# Side-chain changes in a minibinder against a MarR family regulator

The target is a MarR family DNA-binding transcriptional regulator from Actinomycetes.

Target sequence: MSPTHETPGGSRFGSPDPRRVAAAWSAELDGLDVSPFLIGSAVQRVARHFERAFVRLTRAYSLGPGEMRVLLVLGRSAPTYAVSPTELFRQLLITSGAVSKQIDRLVDVGLVTRVADPDVPRGLLVRLEPAGKEIADAAMREICSSRYSGLEQLDQQEIQACLDMLTRLQQLVEESDADARP

Starting binder sequence: GFDLREEAREAFFQFAEDNGADDYDEDSFEELFNFFRKFYKGADLSDEELFELFKNMLRDLFQ

Folding the sequences together gives this model.
Amino acid sequence: MSPTHETPGGSRFGSPDPRRVAAAWSAELDGLDVSPFLIGSAVQRVARHFERAFVRLTRAYSLGPGEMRVLLVLGRSAPTYAVSPTELFRQLLITSGAVSKQIDRLVDVGLVTRVADPDVPRGLLVRLEPAGKEIADAAMREICSSRYSGLEQLDQQEIQACLDMLTRLQQLVEESDADARP
Amino acid sequence: GFDLREEAREAFFQFAEDNGADDYDEDSFEELFNFFRKFYKGADLSDEELFELFKNMLRDLFQ
Repeated sequence: MSPTHETPGGSRFGSPDPRRVAAAWSAELDGLDVSPFLIGSAVQRVARHFERAFVRLTRAYSLGPGEMRVLLVLGRSAPTYAVSPTELFRQLLITSGAVSKQIDRLVDVGLVTRVADPDVPRGLLVRLEPAGKEIADAAMREICSSRYSGLEQLDQQEIQACLDMLTRLQQLVEESDADARP
Repeated sequence: GFDLREEAREAFFQFAEDNGADDYDEDSFEELFNFFRKFYKGADLSDEELFELFKNMLRDLFQ
């Protein structure tokens, strides 16, 4: 006995299958082309899964996701592994004032420190401590591992095709946003 | 007295105007200023010294 197929392709815990939602709207609006809705829904669902994987990763280090993002910015800032507050602000995509609180927590646990900026009188940089570098490196290796996001079943050609299509999609939506600005 | 927040606000919008940036608003200022103040919270700096650092940050940000 098969009770229902209301969740084929959807989340096991109750998120509706976007294809079923889209079909309902297509029927309601006399065959409306629902492909833009399906694309947007698919991107949002994939993004939620990636964010959940990132949150799980950060818990293994007793860090929040914002704190890990700071470590990852610093971890790629060779040769000094020290960045200005301006560069942190720019790279972390303007978030609330939480970034400074995240830096304070990282200082408290010995993963980063504030140091004098040799080029700016009385200015400070955030520098990665050796323990912070170890964590950033380990986290990035895990993010790129095949088990992190379930991408191990894609071959290299499929990976490249996915990257190409997502890059095209990103360009198209960014151009649309630029055209809509007042 | 010297009002760091108000001086910083005036500088922020003047730098934006001087660089032709017209997509910055009060929320943009508040986010940058709040980040800046918290970043330097523990530093033993006068408000005038903090203002000079904030202007340096603006020069970097708008270039």

All structures and binding effects described here are computed predictions, not measurements.

## Y40Q and D60N

On this prediction, Y40Q and D60N would make binding much weaker than for the starting design, which remains the current lead. In the lead, binder Y40 lies against target G123 and L124 and hydrogen-bonds to the L124 backbone, while binder D60 contacts target T86 and R90. The mutant cannot be placed reliably, so loss of the tyrosine ring is only a plausible cause.

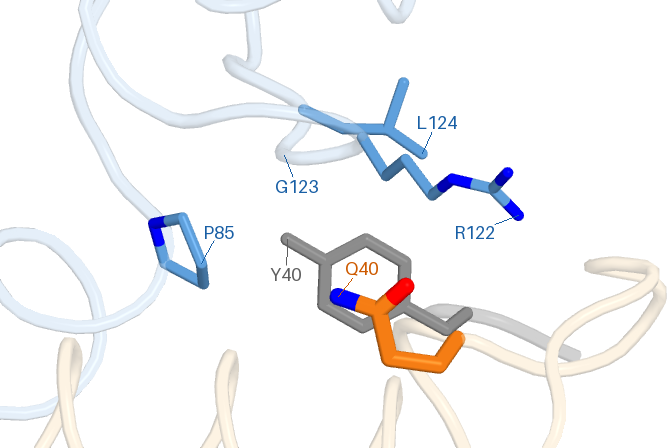
Y40Q beside target P85, R122, G123 and L124, with the old side chain gray, the new one orange and target residues blue. In every panel, a dashed line is a polar contact in that particular model; the discussion ignores those that don't recur across predictions.

## F39E and L45D

As a result of F39E and L45D, much predicted affinity is lost, and neither change is kept. Binder F39 rests on the nonpolar target residues P85, I103, L124 and V126, and binder L45 on target R122. No dependable complex emerges for the mutant, but burying a carboxylate in that hydrophobic patch is probably costly.

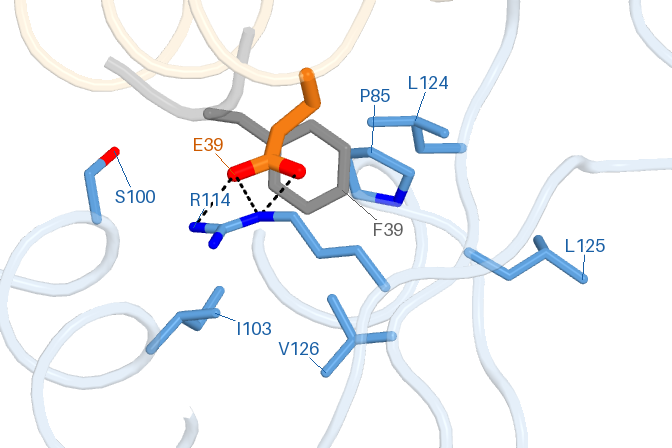
F39E among target P85, I103, L124 and V126.

## K38H and M57L

With K38H and M57L in place, modelled binding is about the same as for the current lead, which stands. Binder H38 retains the lysine's contact with target S100, adds K101 and hydrogen-bonds to D104. Binder L57, however, only grazes target P85 and T86, where methionine packs. A gain and a loss may cancel.

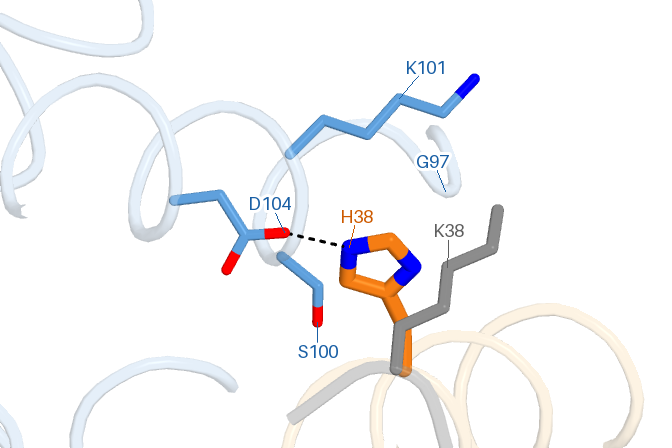
K38H near target G97, S100, K101 and D104.

## L45Y and D60R

On this prediction, L45Y and D60R would make binding stronger, and the mutant becomes the current lead. Binder Y45 keeps the leucine's packing against target R122 and adds a hydrogen bond to its backbone. Binder R60 preserves the contacts with target T86 and R90 and forms a salt bridge with D117, which aspartate cannot do. Either addition may outweigh the contacts lost at binder K38, F39 and M57.

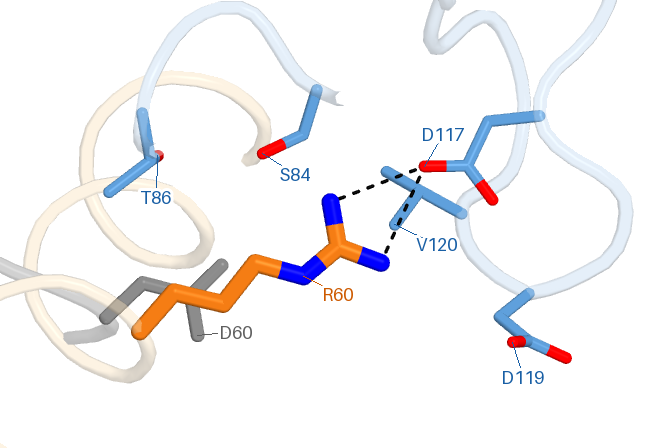
D60R beside target S84, T86 and D117.

## F39Y and K41R

As a result of F39Y and K41R, computed affinity is essentially neither gained nor lost, so the lead is unchanged. Binder Y39 covers the same hydrophobic patch as phenylalanine, trading a backbone hydrogen bond to target S100 for a bond to the backbone of target L124. Binder R41 repeats the lysine's salt bridge with target D104. Both changes appear to conserve the relevant chemistry.

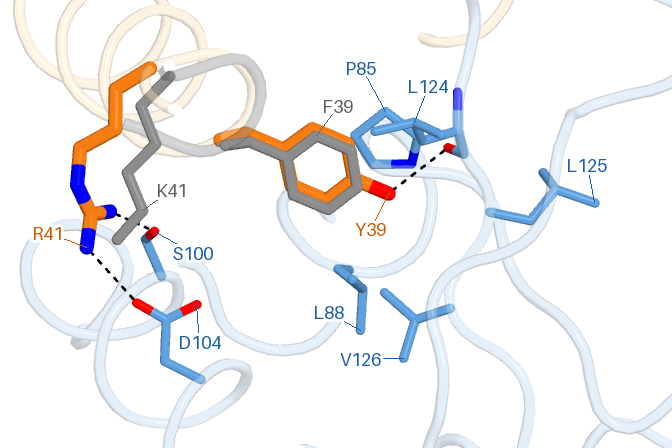
F39Y and K41R with target P85, S100, D104, L124 and V126.

## N56H and M57F

With N56H and M57F in place, predicted binding is stronger than for the current lead, and both are carried forward. Binder H56 contacts target V120, as asparagine does. Binder F57 extends the methionine's packing from target P85 to T86 and F89 and adds a backbone hydrogen bond to T86. The ring probably fills this surface better, although its effect is not separated from the histidine's.

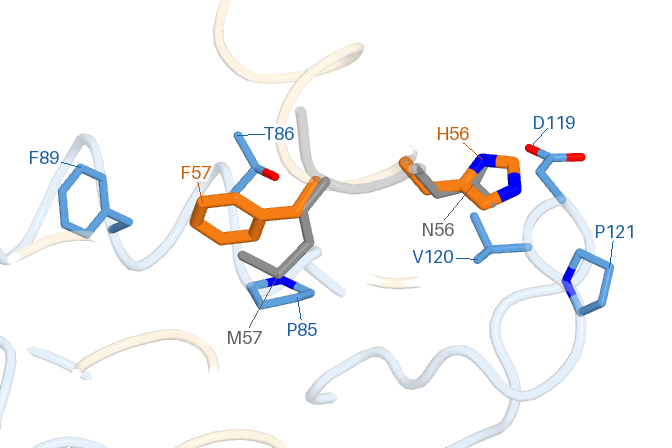
M57F and N56H against target P85, T86, F89 and V120.

## F57V and L61V

On this prediction, F57V and L61V would make binding far weaker, and both are discarded. In the lead, binder F57 spans target P85, T86 and F89, and binder L61 contacts target T86 and R90. Each valine merely brushes T86, suggesting that these side chains are too short to reach across the interface.

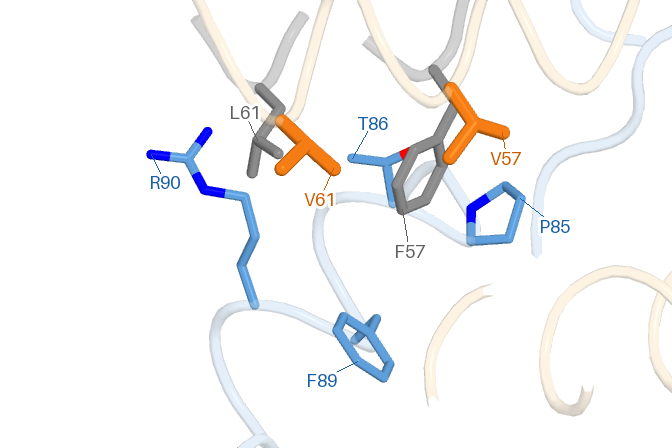
F57V and L61V facing target P85, T86, F89 and R90.

## F39L and R60I

As a result of F39L and R60I, expected affinity falls sharply, and the lead is retained. The changes remove the ring lying on target P85, I103, L124 and V126 and the charge paired with target D117. Either loss could matter, but the mutant's placement is too uncertain to interpret.

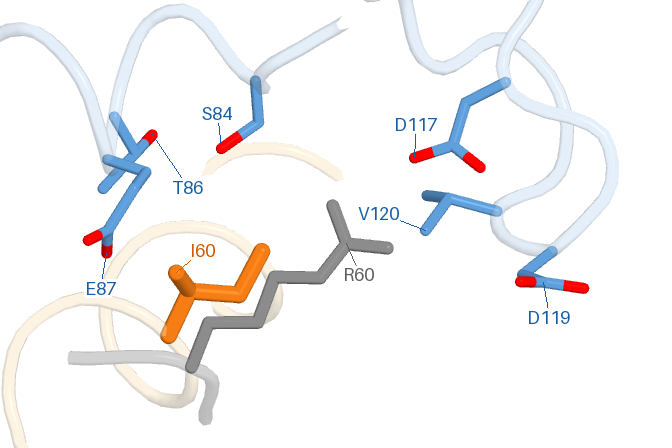
R60I near target S84, T86 and D117.

## E49Q and F51N

With E49Q and F51N in place, computed binding is weaker than for the current lead, so neither is adopted. Binder Q49 still touches target R122 but, being neutral, loses the glutamate's salt bridge. Binder position 51 has no persistent target contact in either form, so any effect there may arise through the binder's own fold.

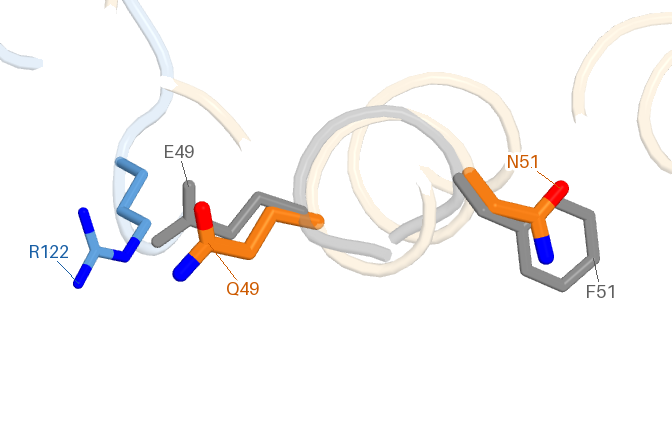
E49Q and F51N with target R122.

## E49K and L53R

On this prediction, E49K and L53R would weaken binding greatly, and the lead stays. In the lead, binder E49 pairs with target R122, and binder L53 skims the target loop from V120 to G123. The mutant has no trustworthy bound arrangement; repulsion between R122 and the new positive charges is a reasonable inference.

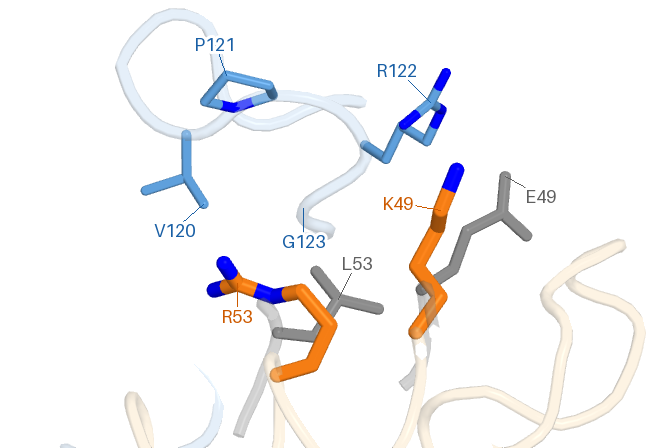
L53R and E49K beside target V120, P121, R122 and G123.

## F35I and K38E

As a result of F35I and K38E, predicted affinity is lost, and the pair is dropped. Binder F35 touches target P85, L88, F89 and V99; isoleucine keeps only F89 of these, contacting G97 and S100 instead. Binder E38 gives up the lysine's hydrogen bonds to target G97 and S100. Both reduced hydrophobic coverage and lost polar contacts may contribute.

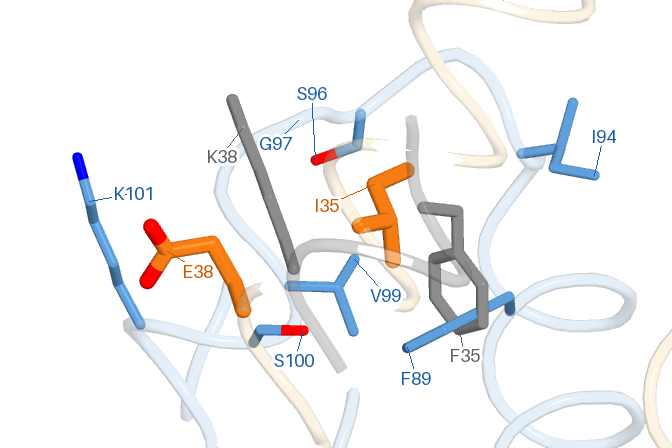
F35I and K38E near target F89, G97, V99 and S100.

## L32A and K38A

With L32A and K38A in place, modelled binding is stronger than for the current lead, which this mutant replaces. Binder A32 still meets target F89, and binder A38 still meets target G97, though without the lysine's hydrogen bonds. Binder F35 now also reaches target L92. Small, helix-favoring neighbors may let its ring settle more fully, but neither alanine is tested alone.

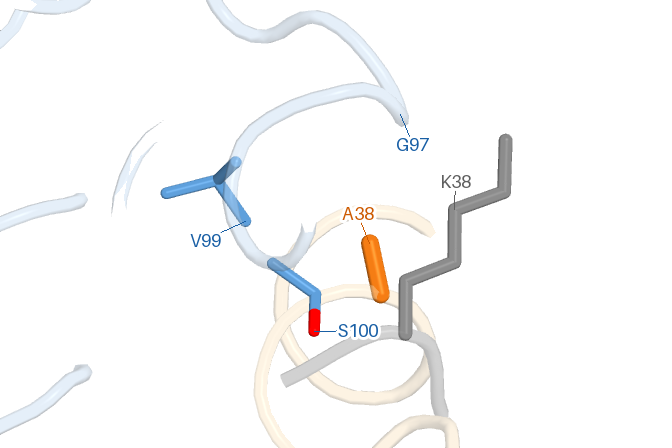
K38A beside target G97, V99 and S100.

## A32V and L61I

On this prediction, A32V and L61I would make binding much weaker, and neither is retained. Binder V32 keeps the contact with target F89, and binder I61 those with target T86, F89 and R90, so direct contacts do not explain the drop. Elsewhere, binder F35 loses target L92 and binder R60 loses target S84. Side chains branched at the β-carbon suit helices less well and may shift the fit.

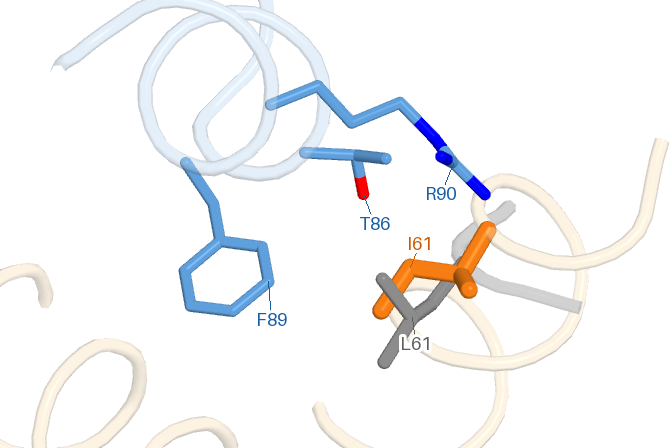
L61I against target T86, F89 and R90.

## F35L and Y45F

As a result of F35L and Y45F, a large amount of computed affinity is lost, leaving the lead in place. Binder L35 holds target P85, L88 and F89 but misses L92 and V99. Binder F45 still lies against target R122 but lacks the hydroxyl to bond with its backbone, and binder D44 also loses its hydrogen bond to R122. Either site could account for the decline.

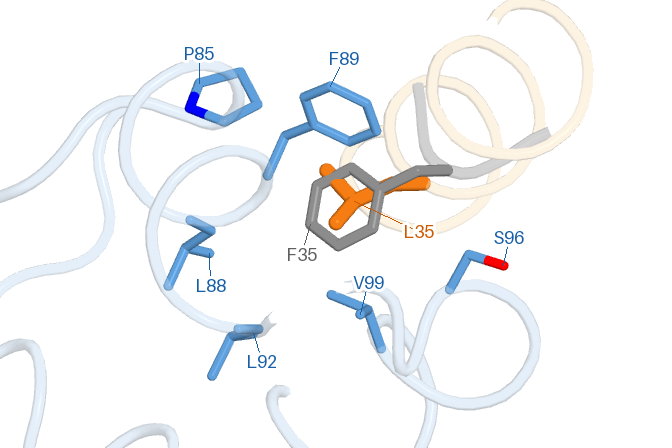
F35L among target P85, L88, F89, L92 and V99.

## D23Y and S46T

With D23Y and S46T in place, predicted binding roughly matches that of the current lead, and the changes are not kept. Binder Y23 exchanges a backbone hydrogen bond to target R181 for packing on the same residue. Neither serine nor threonine at binder position 46 engages the target consistently. Both loop positions appear peripheral.

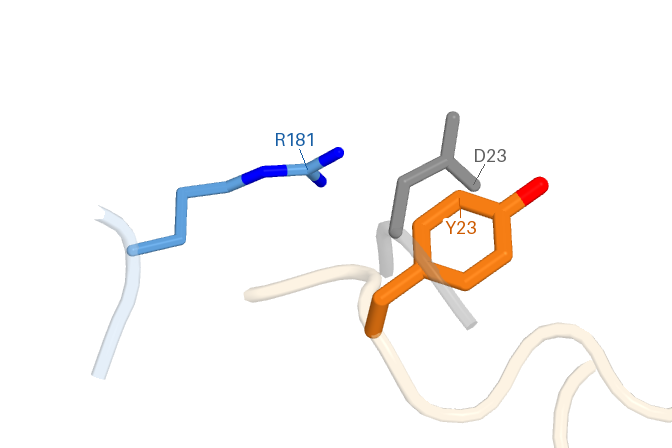
D23Y beside target R181.

## The design with L32A, K38A, L45Y, N56H, M57F and D60R

The best design overall combines these six changes. Its interface is modelled with confidence, and it is predicted to bind far more strongly than the starting design.

Final binder sequence: GFDLREEAREAFFQFAEDNGADDYDEDSFEEAFNFFRAFYKGADYSDEELFELFKHFLRRLFQ

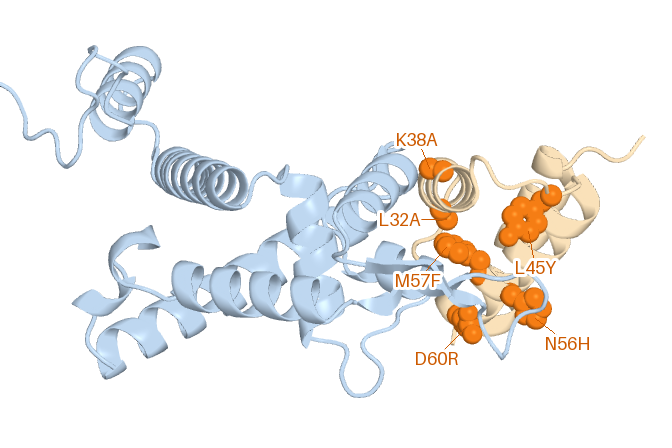
The final complex, with the target pale blue, the binder pale orange and side chains that differ from the start as orange spheres.

The predictions favor aromatic rings at binder positions 35, 39 and 57, covering the hydrophobic surface around target P85, F89 and L124. Phenylalanine suits all three, and tyrosine is tolerated at 39. Nearby on the binder, they favor alanine at 32 and 38 and leucine at 61. Among polar contacts, they favor binder Y40 and Y45 bonding to the backbones of target L124 and R122, and binder E49 and R60 pairing with target R122 and D117, respectively.

Because the changes come in pairs, each single-position preference is an inference. With that caution, the predictions argue against replacing the binder's interface rings with smaller or charged side chains, placing positive charge near target R122, and putting β-branched residues at binder positions 32, 57 and 61.